Researcher: The target is RNA 2',3'-cyclic phosphodiesterase from Stackebrandtia: MSVIQWKGTYRLFAAIRPPRDAIDHLTDYLTDLHVAVPWSRCLRYDLWHVTVAYLGETETDRVGRIGEAMRSAVEHTSLLRLALSGGGRWGRGRYNIVYTGLSGEVDRLVGLAMRTRVAFDEVGQDYDRKQYRPHLTLAPASARLGNAESAEDLFTLRRYQGPEWTVSSVGLYNSVVHPELRYDLIDSVELG

The starting design is a 64-residue minibinder: FEFFFESFEEFEAFMLLTLSNMSFEEFKALLDEARERFPGQGEELEELEELLEEYQSYSDEEDR

This is the structural model for those sequences.
């Protein structure tokens, strides 16, 4: 299989990851949804995350400065309490993205993301500047569900409420695309 | 970046897998290249672009 390659650079993003019990709770809830069947192409669970900042293609020698900026961004941030909650779908054609949202201290998470952007600005690090809306992507799908099936899944997902969990760190990840998609942890910064 | 996809199906699978973790500019560049490499796939590429635009349209301008 041929894939895109980046030479001499990383594809970086800062993210938090739900713990195993939060993932298990959600996957049990999803078992009966049509989105979990062959058309769903759910992401492998080791790829699940909530992005804090997307940096994209970045020279490998900037990693140290980026880590320092991330540490500065969390310097006065106590642990966060979050839960996976609700969800939705983007897309109207044959392609769509299914996601779950967050509840709990979401405003504090948004604040952390904004402080992270400020810290990156201070060290001249580029990042994706779109409005920050925290979510967890579950699955892109290659085929559109029927209207009734889509409505059932979406209705059920919108009612989802997972257990609360504690965010104690933010990871810096490199997205490796070959031979298969993998997120390698490059650095980790502790809250609290 | 270098574009190494031998088939549209390989490209499609990659885009769907990585769309939510890819910058808007990276996505657009890949679509532009794919249009040249897979000229018979215009409808599919247009639908991928529409999905990208919806994903990126999480801006306040489109929340009325």
């Amino acid at each position: 299989m041929s894939v895109i390659q980046w030479k001499g650079t990383y594809r970086l993003f800062a993210a938090i990851r739900p713990p195993r019990d939060a993932i298990d709770h959600l996957t049990d809830y999803l078992t009966d949804l049509h989105v979990a069947v062959p058309w769903s192409r759910c992401l492998r669970y080791d790829l699940w995350h909530v992005t804090v900042a997307y940096l994209g293609e970045t020279e490998t020698d900037r990693v140290g400065r980026i880590g320092e900026a991330m540490r500065s961004a969390v310097e006065h941030t106590s642990l966060l309490r979050l839960a996976l909650s609700g969800g939705g779908r983007w897309g109207r054609g044959r392609y769509n993205i299914v996601y779950t949202g967050l509840s709990g201290e979401v405003d504090r998470l948004v604040g952390l993301a904004m402080r992270t952007r400020v810290a990156f600005d201070e060290v001249g690090q580029d990042y994706d500047r779109k409005q920050y809306r925290p979510h967890l992507t579950l699955a892109p799908a290659s085929a559109r569900l029927g209207n009734a099936e889509s409505a059932e899944d979406l209705f059920t997902l919108r009612r989802y409420q997972g257990p609360e969990w504690t965010v104690s760190s933010v990871g810096l990840y490199n997205s490796v695309v070959h031979p298969e998609l993998r997120y390698d942890l490059i650095d980790s910064v502790e809250l609290g | 970046f270098e574009f190494f996809f031998e088939s549209f199906e390989e490209f499609e699978a990659f885009m769907l897998l990585t769309l939510s973790n890819m910058s808007f500019e990276e996505f657009k560049a890949l679509l532009d290249e794919a249009r040249e490499r897979f000229p018979g796939q215009g409808e599919e590429l247009e639908e991928l672009e529409e999905l990208l635009e919806e994903y990126q349209s999480y801006s306040d301008e489109e929340d009325r």

How does it sit?

Modeller: Binder helix 3 runs along target W90, R94 and Y95 toward R133, while helix 1 touches target Y95, P140 and V177. The loop after helix 1 reaches target F13 and T137, and E26 in helix 2 pairs with target R11. These structures, and every gain, loss or tie that follows, are computed estimates rather than measurements. Each variant mutates the parent, meaning the best binder so far, and is compared with it.

Researcher: What does S23A/E44I/E47R do, in a loop and helix 3?

Modeller: It is predicted to bind worse. In the parent, E44 and E47 both form salt bridges with target R94, while S23 only grazes the surface. Removing both acids and adding a positive charge may disfavor that patch, but the variant has no reliable pose to confirm this.

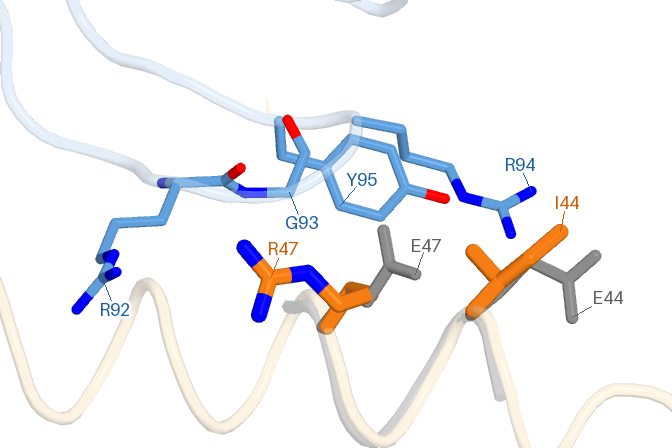
E47R and E44I laid onto the parent's pose near target R94 and Y95, with old side chains gray, new ones orange and target residues blue. In every panel, a dashed line is a polar contact in that particular model; only those that persist from model to model count as bonds in the text.

Researcher: And E12V/M22E/E54W?

Modeller: Predicted affinity decreases. The parent's E12 hydrogen-bonds to target Y95, and its E54 to the backbone of target G91, whereas M22 hardly makes contact. Neither valine nor tryptophan offers glutamate's acceptor oxygens, which may matter, although the variant's placement is uncertain.

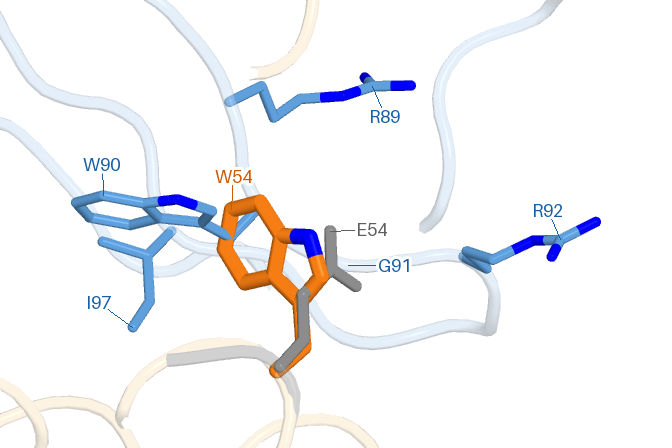
E54W laid onto the parent's pose beside target W90, G91 and R92.

Researcher: How does F4Y/L48W/L51N fare?

Modeller: It scores below the parent. Binder F4 originally rests against the target's N-terminus, L48 against target Y95, and L51 among target W90, Y95, N96 and I97. No dependable pose emerges, but a bulky tryptophan and a polar asparagine could fit this largely hydrophobic patch poorly.

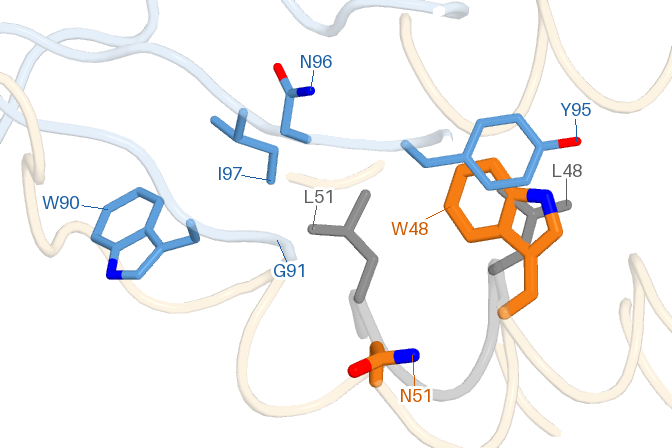
L51N and L48W laid onto the parent's pose near target W90, Y95 and I97.

Researcher: What about E47A alone, in helix 3?

Modeller: Predicted affinity is about unchanged, so the parent stays. Alanine gives up the salt bridge and backbone hydrogen bond to target R94 but still lies against R94 and Y95. Those polar bonds apparently add little, perhaps because binder E43 and E44 also pair with that arginine.

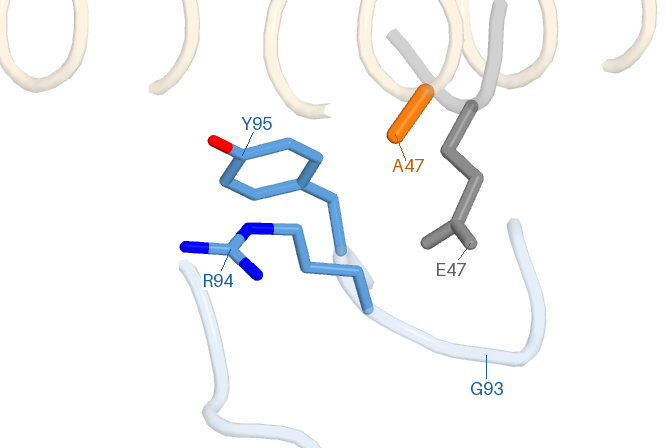
E47A beside target G93, R94 and Y95.

Researcher: What happens with F1L/F8M/E43A?

Modeller: It is expected to reduce affinity. In the parent, F1 contacts target I4, F8 skims target Y95, and E43 pairs with target R94. Two rings and a charge disappear together, and without a trustworthy pose their effects cannot be separated.

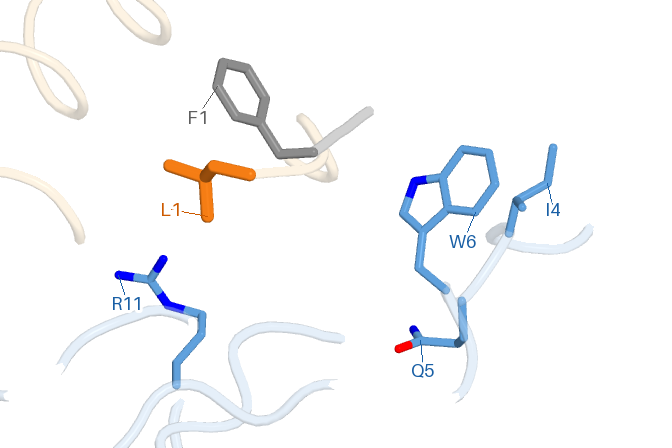
F1L near target I4, Q5, W6 and R11.

Researcher: And S59F, toward the end of helix 3?

Modeller: Predicted affinity increases greatly, and this becomes the parent. Serine scarcely reaches target Q131 and R133, whereas phenylalanine settles against target K130, R133 and H135. Lysine and arginine have long carbon stems and histidine has a flat face, so this basic patch plausibly makes a good seat for a ring.

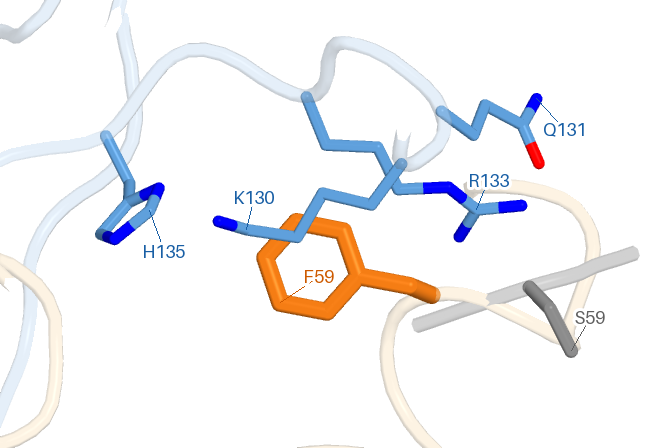
S59F among target K130, Q131, R133 and H135.

Researcher: With F59 in place, what does F14V/L16I/D60Q do?

Modeller: It is predicted to bind far worse. In helix 1, V14 still touches target V177, but I16 loses leucine's contact with target P140. Binder Q60 gains target K130, yet the pose shifts and binder S20 and N21 lose hydrogen bonds to target T137 and Y183. Two beta-branched residues may suit the helix poorly and displace the following loop.

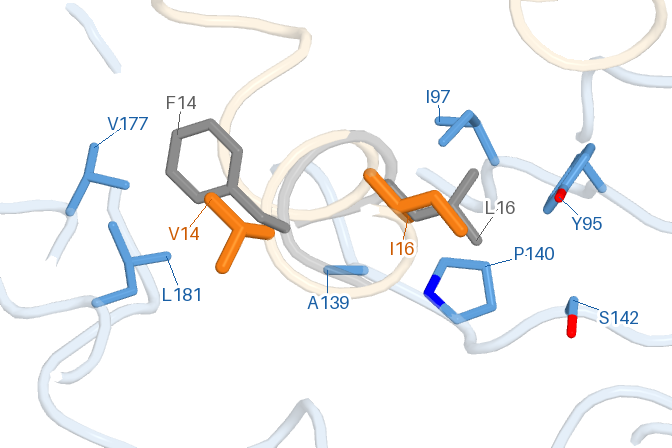
L16I and F14V with target Y95, I97, P140 and V177.

Researcher: How about L17R/E47V/E54L, in helices 1 and 3?

Modeller: It scores far below the parent, where L17 touches target L43, E47 pairs with target R94, and E54 bonds to the target G91 backbone. The new contacts are uncertain. Since E47A is tolerated, losing that charge alone seems an unlikely explanation.

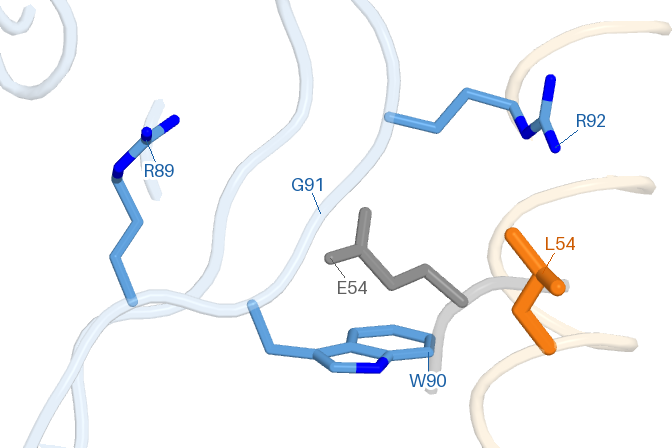
E54L near target R89, W90, G91 and R92.

Researcher: What does Y58M do in helix 3?

Modeller: Predicted affinity decreases sharply. Methionine keeps the contact with target W90 and the backbone hydrogen bond to target R133, but loses tyrosine's packing against target Y99 and R133. A broad ring probably spans these side chains better than a thin, flexible chain can.

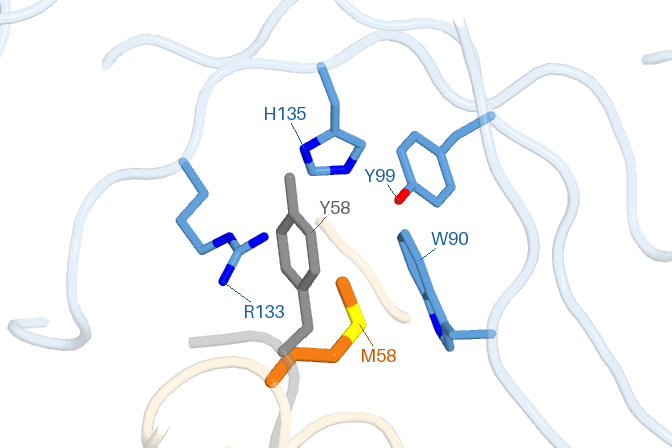
Y58M beside target W90, Y99 and R133.

Researcher: And E26T, in helix 2?

Modeller: It is expected to reduce affinity greatly. Glutamate forms a salt bridge with target R11 and a hydrogen bond with target Y54, while threonine makes no lasting contact. It appears to lack both the reach and the charge for this site.

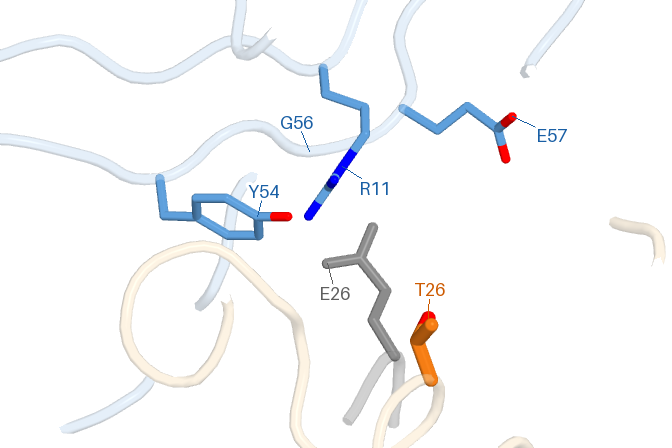
E26T near target R11 and Y54.

Researcher: What comes of M22F/E26P/E54D?

Modeller: The variant is predicted to bind much worse. Binder M22 is only marginally in contact, but proline removes the acid facing target R11 and may distort helix 2, while aspartate shortens the acid at target G91. The result fits E26T, though no convincing pose shows which mutation is responsible.

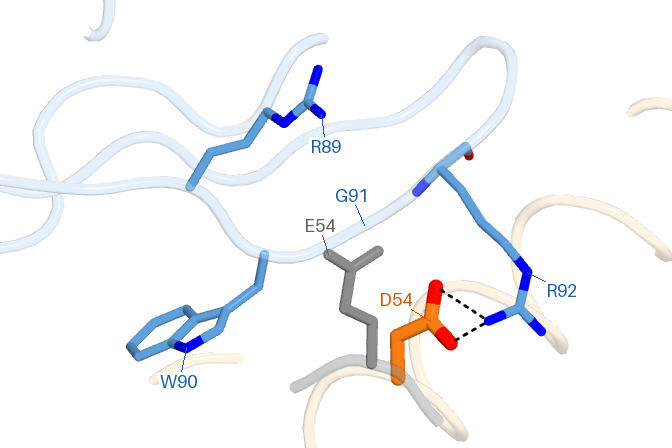
E54D beside target W90, G91 and R92.

Researcher: How does L17Q fare in helix 1?

Modeller: It scores about level with the parent and is not kept. Leucine touches target L43, glutamine touches target L181 instead, and binder E2 gains a salt bridge with target K7. This position does not seem to require a hydrophobic side chain.

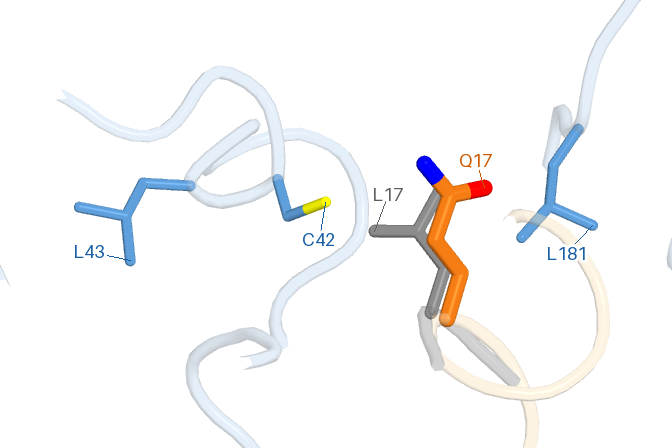
L17Q with target C42, L43 and L181.

Researcher: What about the aromatic swaps F4Y/F24W/Y55W?

Modeller: Predicted affinity decreases steeply. In the parent, F4 meets target V177, F24 in helix 2 meets target K130, and Y55 in helix 3 meets target W90. Each replacement is larger, so crowding is possible, but the variant cannot be placed reliably enough to tell.

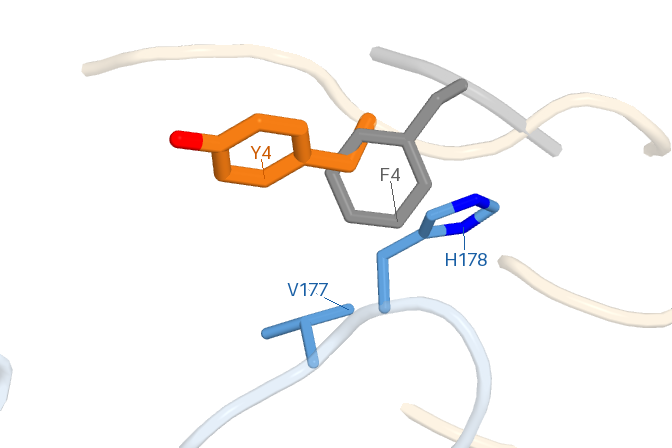
F4Y beside target V177 and H178.

Researcher: And the charge changes E12R/E26R/Y55E?

Modeller: They are expected to reduce affinity. Binder R12 stays against target Y95 without the hydrogen bond, and E55 still touches target W90. Binder R26 trades target R11 for salt bridges with target D126 and D128. The pose shifts and the binder loop loses contacts with target T137 and F13, so the new pairs apparently fail to cover the losses.

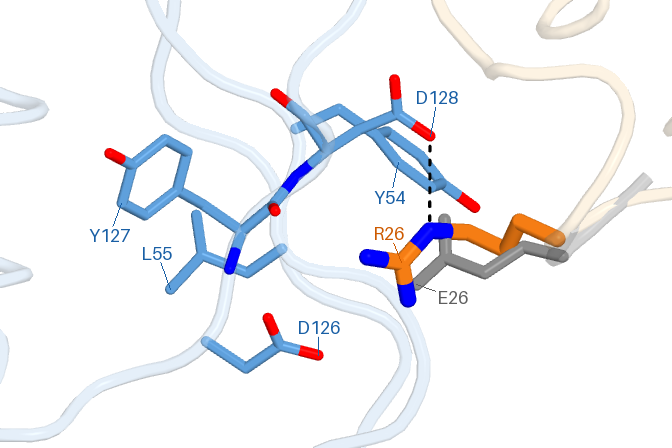
E26R near target Y54, D126 and D128, with the old binder laid onto the new pose.

Researcher: What does F1M/F5W/S20D do, all in loops?

Modeller: It is expected to enhance affinity, and all three mutations join S59F in the parent. Neither phenylalanine has a steady contact beforehand, whereas M1 reaches target R11 and W5 reaches target V177. Binder D20 keeps serine's hydrogen bond to target T137 and adds one to target H135, as suits a carboxylate with two acceptor oxygens. Any of the three could contribute.

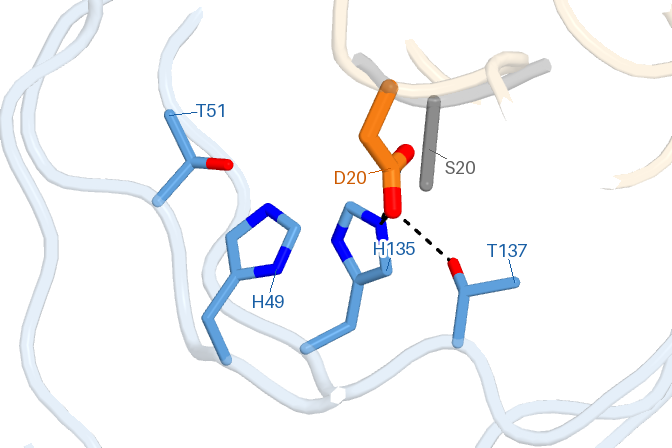
S20D among target H49, T51, H135 and T137.

Researcher: How does N21L/E47D/E54D compare with that parent?

Modeller: It is predicted to bind about equally well, and the parent stays. In the loop, L21 retains the backbone hydrogen bonds to target R11 and Y54, and exchanges a hydrogen bond with target Y183 for packing against Y183 and H49. The shorter acids still reach target R94 and G91, which may explain the tolerance.

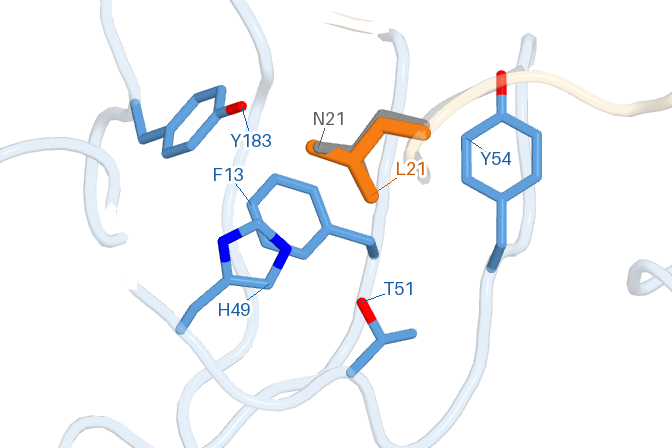
N21L with target F13, H49, Y54 and Y183.

Researcher: And E44Y/E54L/R64Y?

Modeller: It scores far below the parent. Binder Y44 replaces a salt bridge to target R94 with a hydrogen bond. Binder L54 touches target G91 but loses the hydrogen bond there and the contact with target W90. Position 64 has no stable contact either way, so the lost acids are the likelier causes, though neither is isolated.

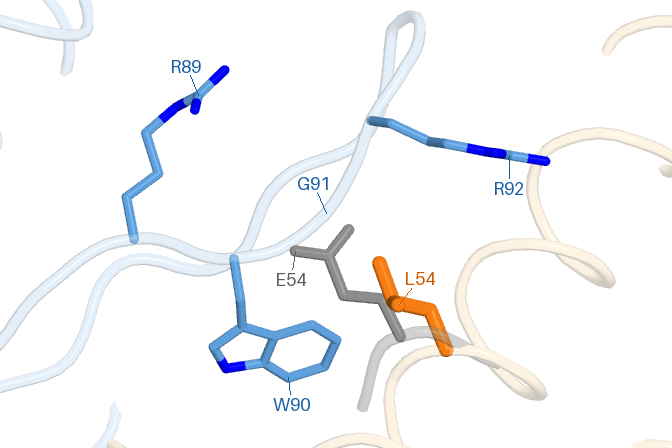
E54L beside target W90, G91 and R92.

Researcher: What happens with L17Q/Q56F/Y58F?

Modeller: Predicted affinity increases, and the variant becomes the parent. Binder Q17 leaves target L181 for target L47 and hydrogen-bonds to the backbone of target P140 and A141. Binder F56 reaches target K130, where glutamine has no steady contact, and F58 preserves tyrosine's contacts, suggesting the hydroxyl is dispensable. L17Q alone is neutral in an earlier parent, so the credit stays with the combination.

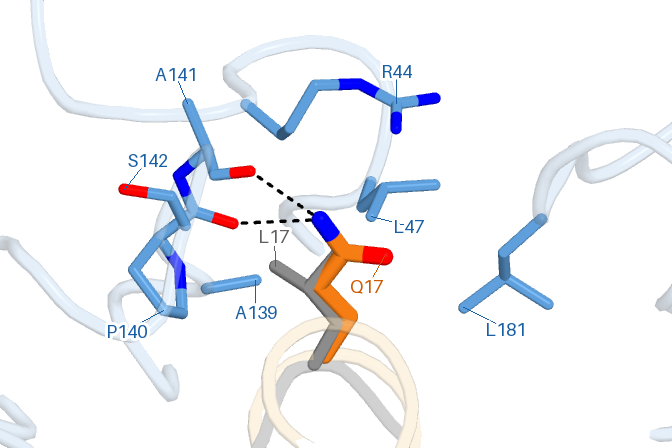
L17Q near target L47, P140, A141 and L181.

Researcher: Which design is best overall?

Modeller: The one carrying F1M/F5W/L17Q/S20D/Q56F/Y58F/S59F. It is predicted to bind far better than the start, with a confidently modelled interface.

Its sequence is: MEFFWESFEEFEAFMLQTLDNMSFEEFKALLDEARERFPGQGEELEELEELLEEYFSFFDEEDR

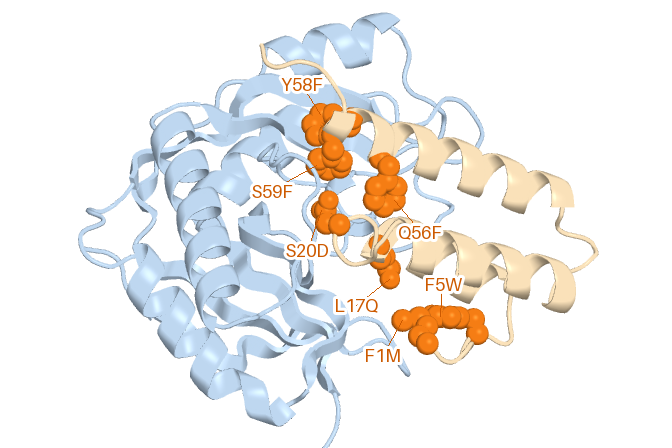
The final complex, with the target pale blue, the binder pale orange and side chains that differ from the start as orange spheres.

Researcher: What does this target want from a binder?

Modeller: Single mutations give the clearest evidence. The predictions favor aromatic rings at binder positions 58 and 59, against target W90, Y99, K130, R133 and H135, and glutamate at binder position 26, facing target R11 and Y54.

Combined mutations more tentatively support aspartate at binder position 20 for target H135 and T137, acids at 44 and 54 for target R94 and G91, leucines at 16 and 51 around target I97, and large hydrophobic side chains at 1, 5 and 56. Binder positions 17, 21 and 47 allow some variety.

The predictions argue against removing the ring at binder position 58 or the acid at 26. Less certainly, they also disfavor hydrophobic replacements at 44 and 54, beta-branching at 14 and 16, and enlarging residues already in contact at 4, 24, 48 and 55.